Client: What is the target?

Consultant: It is a DUF3284 domain-containing protein from Bacillota, possibly just one domain of it. The site is mostly helical and combines a hydrophobic patch with polar and charged residues.

Client: The target sequence is: MQTTIRLNVNDKDLFEIMERSLLQEVNAQGKKQYKPSDIGKGFSYTKRSGKRQVKVHILNWKKPHLYEARFTSDQDMIEVAYQLDPISDRQVDVTYKEVYRKNGKDKSTFTTRLVEKKAVKQAVRMLKAVEKAIQEDHSS

The starting binder, a nanobody, is: EVQLVESGGGLVQTGDSLRLSCAASGSISGAISVAWFRQAPGKQRELVARVLLSGKTAYADFAKVRFTISRDTAKQTVYLQMSSLRPEDTAVYYCAVLTFFGQYWGQGTQVTVSS

Predicted complex (target, then binder):
Amino acid sequence: MQTTIRLNVNDKDLFEIMERSLLQEVNAQGKKQYKPSDIGKGFSYTKRSGKRQVKVHILNWKKPHLYEARFTSDQDMIEVAYQLDPISDRQVDVTYKEVYRKNGKDKSTFTTRLVEKKAVKQAVRMLKAVEKAIQEDHSS
Amino acid sequence: EVQLVESGGGLVQTGDSLRLSCAASGSISGAISVAWFRQAPGKQRELVARVLLSGKTAYADFAKVRFTISRDTAKQTVYLQMSSLRPEDTAVYYCAVLTFFGQYWGQGTQVTVSS
Repeated sequence: MQTTIRLNVNDKDLFEIMERSLLQEVNAQGKKQYKPSDIGKGFSYTKRSGKRQVKVHILNWKKPHLYEARFTSDQDMIEVAYQLDPISDRQVDVTYKEVYRKNGKDKSTFTTRLVEKKAVKQAVRMLKAVEKAIQEDHSS
Repeated sequence: EVQLVESGGGLVQTGDSLRLSCAASGSISGAISVAWFRQAPGKQRELVARVLLSGKTAYADFAKVRFTISRDTAKQTVYLQMSSLRPEDTAVYYCAVLTFFGQYWGQGTQVTVSS
């Protein structure tokens, strides 16, 4: 499932925020302090999400245009992609893609689509919140 | 996941000052914003103040004069200095951090201002 949203921010600023948030999450694990140069395709880490352990594997990392990752637990797998297509130095089209799969069961296409639909709405909500924060940071 | 713990709440009198602290379990230097919210009994949660990535601050109208938000990135801590407290400032105060992947909340600290 995917959606495209236009944001009134530039692609480089948005991708920098994604990178900083990723580094914050990675470095919160407490083992090693990673730098931006350490992040890329093939990079993996484990995080705690509630009571579950989730393995995160970076599938694509092409600054400032593409972030793609796989999140795997013992119960499910999700792949997400954020594709940033610049319109100008002040606008970007963001395409969010998501694939959800539940482990160890026959898939219910109906239930899977409901989960993906909810996740797309949440991704759009977060993108709008990030847009607002960047714009406020840039205003005088 | 960022874990947040607020402290510094309590019972104070009208006109008193109080400093709230929020300790983060990890780095907040890359957060899009760090903020204080409050929720009074029977009311919706409302923004008090926030610090943006650049260090720029923003305040709700009721907080602009009496409250100051700051952060100490070396200690991964966010502060809310409150002065000239009034009974209407009585609320649970929450720390919040916004990242690209989500908004994270502390458990809250109670502030009670008696007349």

How do they meet?

Consultant: Every structure and outcome here is computed, not measured. Numbering runs sequentially along each chain, without an antibody scheme. The binder's CDR3 loop lays Phe100 and Phe101 on the hydrophobic patch, CDR1 reaches the target's Ile17, Gln24 and Val130, and CDR2 meets its Arg20, Glu136 and Asp137.

Client: What does the first round, isoleucine 28 to leucine in the binder's CDR1, do?

Consultant: It scores level with the start, which remains the working design. Ile28 only grazes the target's Gln24 and leucine makes no lasting contact, so little seems to be at stake.

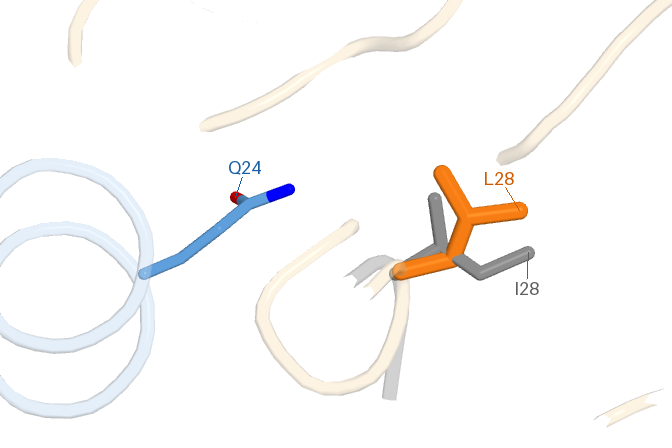
Isoleucine 28 to leucine near Gln24, with the old side chain gray, the new one orange and target residues blue. Dashes in these pictures mark polar contacts in a single prediction; the description keeps to bonds found in a majority of the models.

Client: And serine 27 to leucine in CDR1, with phenylalanine 100 to methionine in CDR3?

Consultant: The pair is predicted to impair binding and is dropped. Ser27's backbone hydrogen-bonds to the target's Gln24, while Phe100 nestles among its Leu14, Ile17, Met18, Tyr82 and Leu127. The variant cannot be placed reliably. Losing the ring may matter, but the two effects cannot be separated.

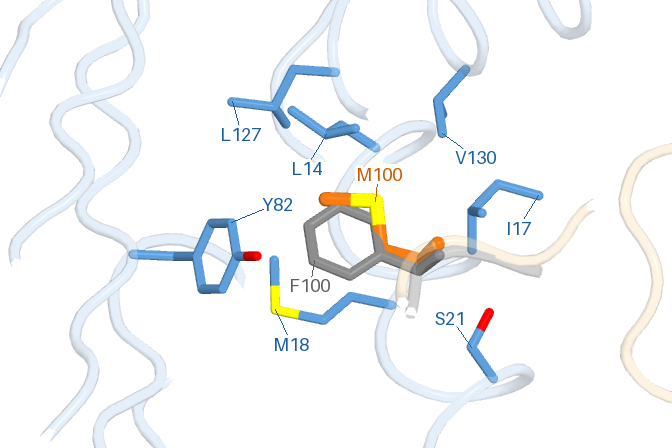
Phenylalanine 100 to methionine, with target Leu14, Ile17, Met18, Tyr82 and Leu127.

Client: What about alanine 58 to lysine, in CDR2?

Consultant: It scores above the working design and replaces it. Alanine has no stable contact, whereas lysine just reaches the target's Glu136, Ser139 and Ser140. The binder's Lys56 also gains a hydrogen bond to the backbone of target Asp137. A positive charge plausibly suits this acidic stretch.

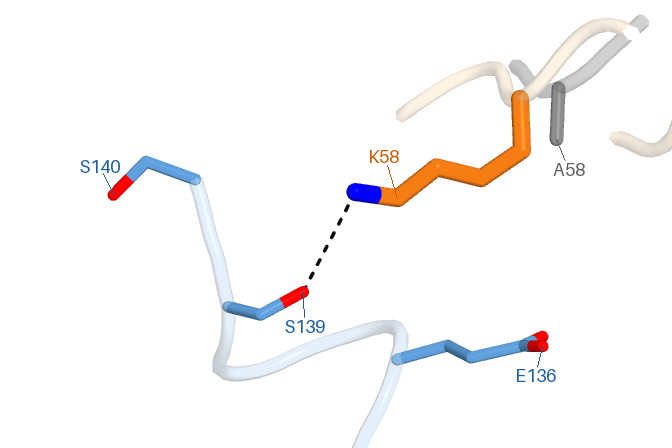
Alanine 58 to lysine, with target Glu136, Ser139 and Ser140.

Client: How does threonine 99 to asparagine fare in CDR3?

Consultant: The predicted effect is neutral, so threonine stays. It brushes the target's Ser21, Gln24 and Met126, while asparagine rests against Ser21 and hydrogen-bonds to Gln24. The binder also gains contacts with target Glu25, but its Leu98 leaves target Ala129, so the changes may cancel.

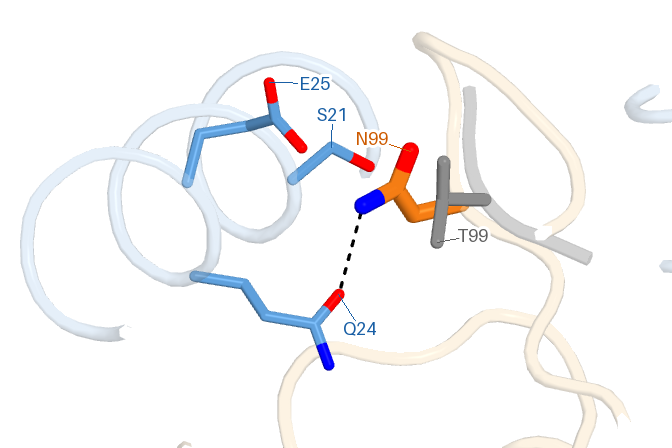
Threonine 99 to asparagine, with target Ser21, Gln24 and Glu25.

Client: Isoleucine 32 to leucine, in CDR1?

Consultant: That is superior by the score and is carried forward. Both side chains sit against the target's Ile17, Val130 and Ala133, and the binder's Val2 now meets target Gln24. Leucine's branching may fit this nonpolar surface better, though the contacts hardly distinguish them.

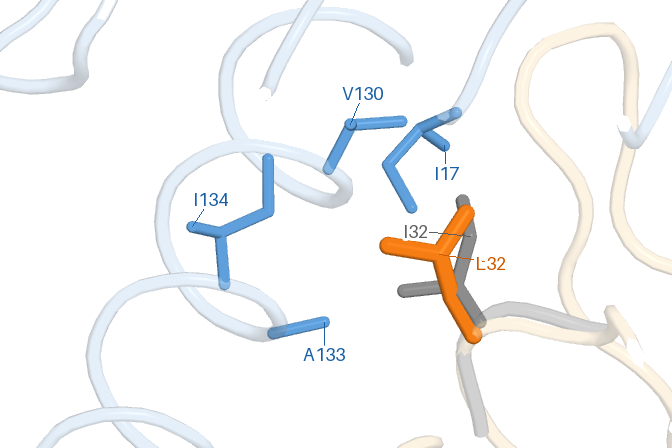
Isoleucine 32 to leucine, with target Ile17, Val130, Ala133 and Ile134.

Client: What happens with phenylalanine 101 to glutamate, in CDR3?

Consultant: The predicted effect is strongly negative, and Phe101 stays. Its ring covers the target's Met18, Ser21, Leu22 and Tyr67. With glutamate the binder shifts, and the new side chain forms a salt bridge with target Lys47 but lies near the like charge of Glu25. That ion pair apparently cannot replace the hydrophobic packing.

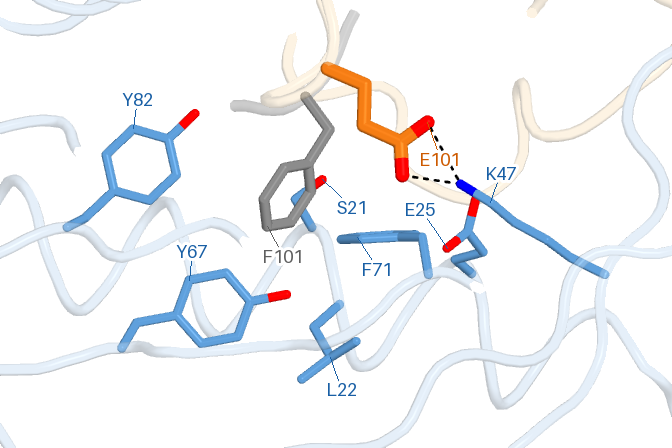
Phenylalanine 101 to glutamate, with target Leu22, Glu25, Lys47 and Tyr67.

Client: And glycine 30 to serine with alanine 31 to phenylalanine, both in CDR1?

Consultant: Together they are predicted to improve binding, and both join the working design. Gly30 skims the target's Arg20, and serine skims Gln24 too. Ala31 has no regular partner, whereas phenylalanine lies against Gln24, a contact the binder's Val2 loses. The ring may bury more surface, but neither substitution can be credited alone.

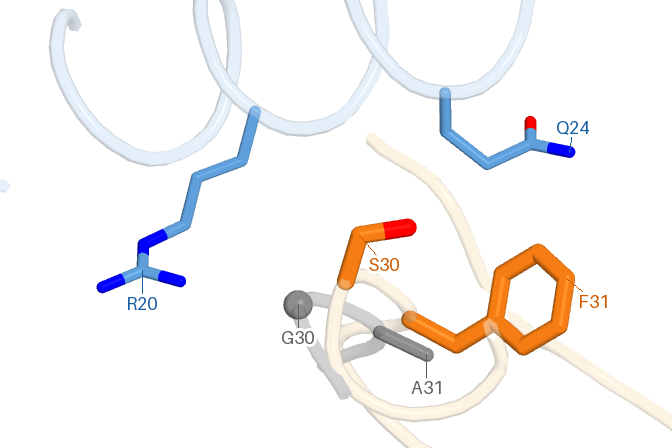
Glycine 30 to serine and alanine 31 to phenylalanine, with target Arg20 and Gln24.

Client: What does leucine 52 to tyrosine do in CDR2?

Consultant: It scores above the working design and is kept. Leucine leans on the target's Glu136 and Asp137, and tyrosine adds Ala133 and a hydrogen bond to Glu136. The binder's Lys58 takes over the salt bridge to Glu136 from Arg50, and its Lys56 trades the bond to target Asp137 for one to Ser139. A broad ring with a polar tip seems to suit this partly charged surface.

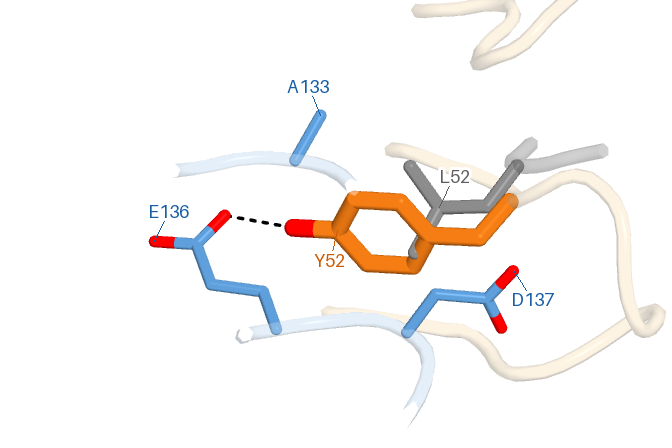
Leucine 52 to tyrosine, with target Ala133, Glu136 and Asp137.

Client: Serine 54 to glycine, in the same loop?

Consultant: That is far inferior by the score, so serine remains. Ser54 hydrogen-bonds to the target's Asp137 through both backbone and side chain, and glycine keeps only the backbone bond. The binder's Tyr52 and Lys56 also lose bonds to target Glu136, and its Leu53 leaves target Arg20. The hydroxyl probably helps hold the whole loop in place.

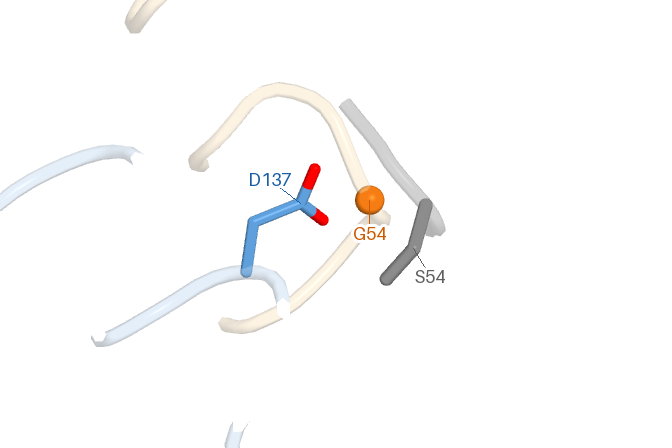
Serine 54 to glycine, with target Asp137.

Client: How about tyrosine 52 to aspartate?

Consultant: It is predicted to impair binding severely and is set aside. No dependable binding geometry emerges. Aspartate removes the ring and would bring negative charge toward the target's Glu136 and Asp137, so lost packing and repulsion are both likely causes.

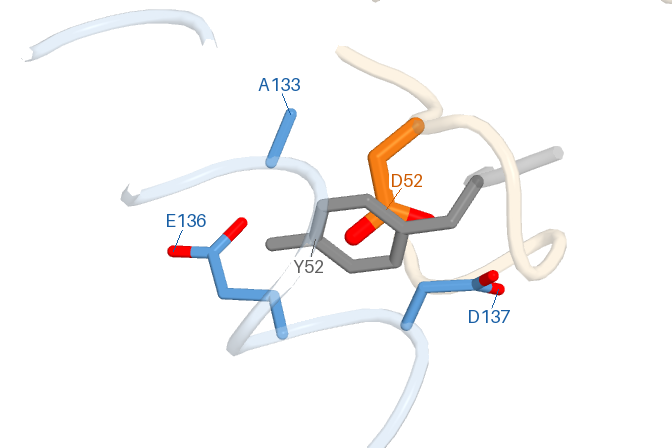
Tyrosine 52 to aspartate, with target Ala133, Glu136 and Asp137.

Client: And threonine 99 to asparagine on the current working design?

Consultant: The two score about equally, and threonine stays. Asparagine again turns glancing contacts into packing on the target's Ser21 and a hydrogen bond to Gln24. An extra bond may gain little where water can serve as a partner instead.

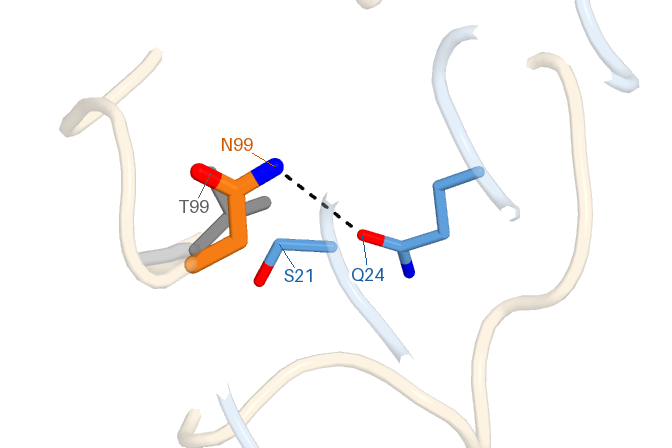
Threonine 99 to asparagine, with target Ser21 and Gln24.

Client: What about tyrosine 52 to lysine?

Consultant: It scores far below the working design, which keeps Tyr52. Lysine touches the target's Glu136 and bonds to its backbone, but loses Ala133 and Asp137. The binder's Arg50 regains its salt bridge, while Lys56 loses contacts with both acidic residues. Since either charge fares poorly here, the ring's packing appears to matter more than charge.

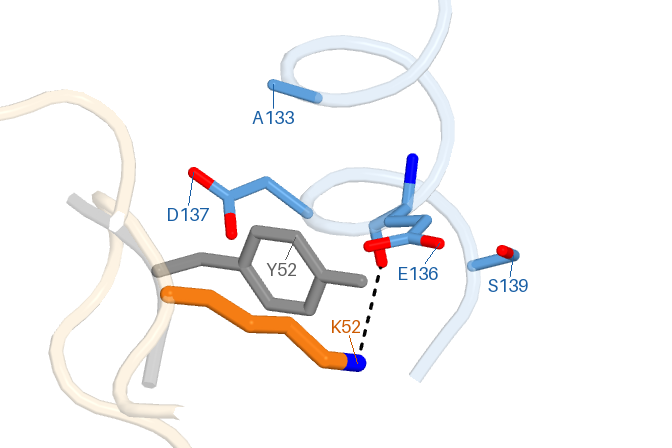
Tyrosine 52 to lysine, with target Ala133, Glu136, Asp137 and Ser139.

Client: Phenylalanine 100 to tyrosine?

Consultant: The predicted effect is negative, so phenylalanine stays. Tyrosine keeps the same packing partners and the backbone hydrogen bond to the target's Ser21, so contacts do not explain the drop. Burying a hydroxyl among mostly nonpolar side chains may be the cost.

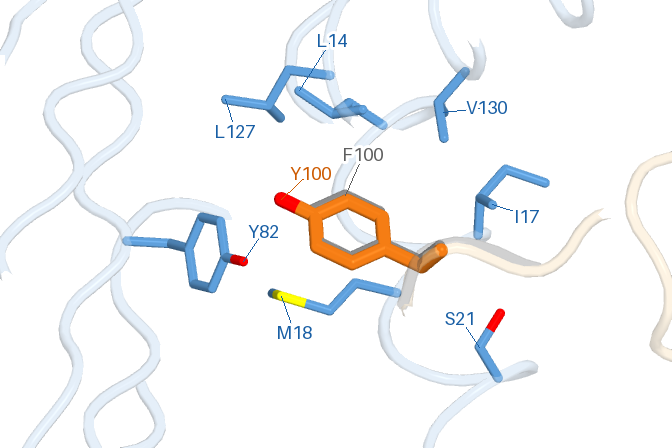
Phenylalanine 100 to tyrosine, with target Leu14, Ile17, Met18, Tyr82 and Leu127.

Client: And phenylalanine 101 to tyrosine?

Consultant: Predicted binding is essentially unchanged, as is the working design. The ring still covers the target's Met18, Ser21, Leu22 and Tyr67, and a hydrogen bond to Met18's backbone appears. Having a partner may be why this hydroxyl is tolerated.

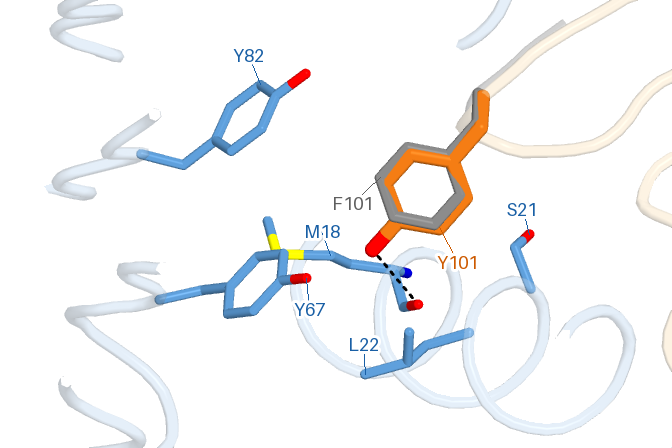
Phenylalanine 101 to tyrosine, with target Met18, Ser21, Leu22 and Tyr67.

Client: What comes of tyrosine 52 to histidine with phenylalanine 100 to asparagine?

Consultant: The pair is greatly inferior by the score and is not kept. Its position on the target is uncertain. Histidine offers a smaller ring to the target's Ala133, Glu136 and Asp137, and asparagine offers a short polar group to the hydrophobic patch. Either or both could be responsible.

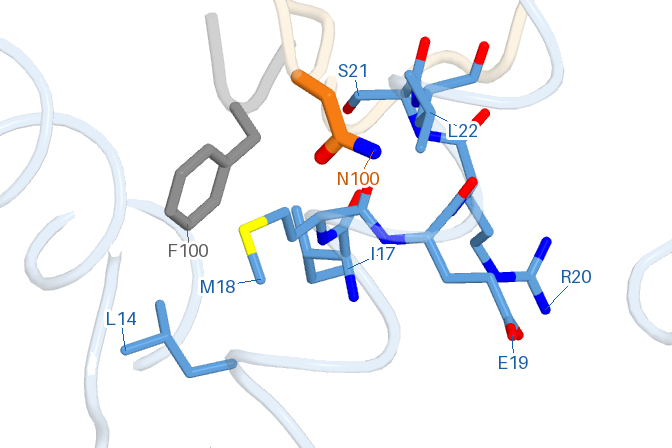
Phenylalanine 100 to asparagine, overlaid on the earlier design's pose, with target Leu14, Ile17, Met18 and Ser21.

Client: And phenylalanine 100 to glutamine alone?

Consultant: It scores far below the working design, and Phe100 remains. No trustworthy arrangement is predicted. A flexible amide presumably cannot replace the ring among the target's Leu14, Ile17, Met18, Tyr82 and Leu127.

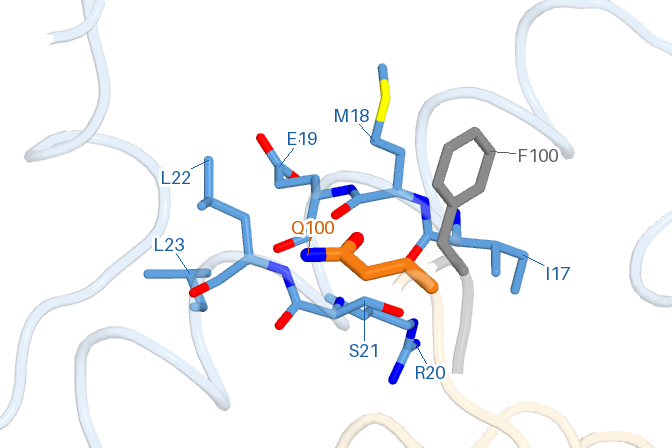
Phenylalanine 100 to glutamine, overlaid on the earlier design's pose, with target Ile17, Met18, Ser21 and Leu22.

Client: Which design is best overall?

Consultant: The one that adds Ser30, Phe31, Leu32, Tyr52 and Lys58. It scores far above the start, and its interface is predicted with confidence. Its sequence is: EVQLVESGGGLVQTGDSLRLSCAASGSISSFLSVAWFRQAPGKQRELVARVYLSGKTKYADFAKVRFTISRDTAKQTVYLQMSSLRPEDTAVYYCAVLTFFGQYWGQGTQVTVSS

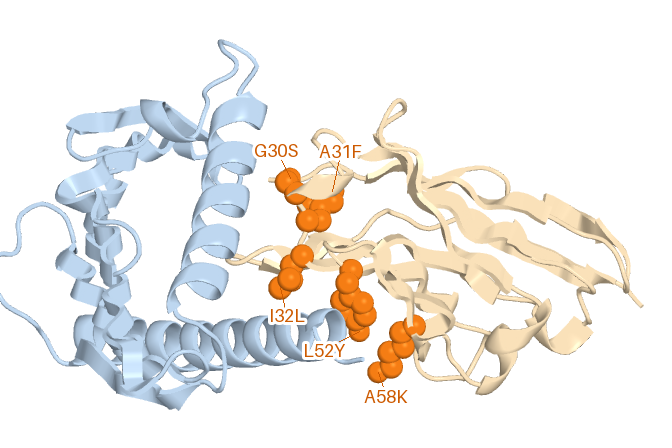
The whole final complex, with the target pale blue, the binder pale orange and side chains that differ from the start as orange spheres.

Client: What does this target want from a binder?

Consultant: The predictions favor two rings on its hydrophobic patch: phenylalanine at binder position 100, and phenylalanine or tyrosine at 101. Leucine suits position 32, against the target's Ile17, Val130, Ala133 and Ile134, and Ser30 with Phe31 is favored as a pair near target Gln24.

Around the target's Glu136 and Asp137, they favor tyrosine at binder position 52 for packing and hydrogen bonding, serine at 54 for its hydroxyl, and lysine at 58 for its charge. The swaps at 28 and 99 make little difference. The predictions argue against polar groups at 100, glutamate at 101, either charge at 52, and glycine at 54.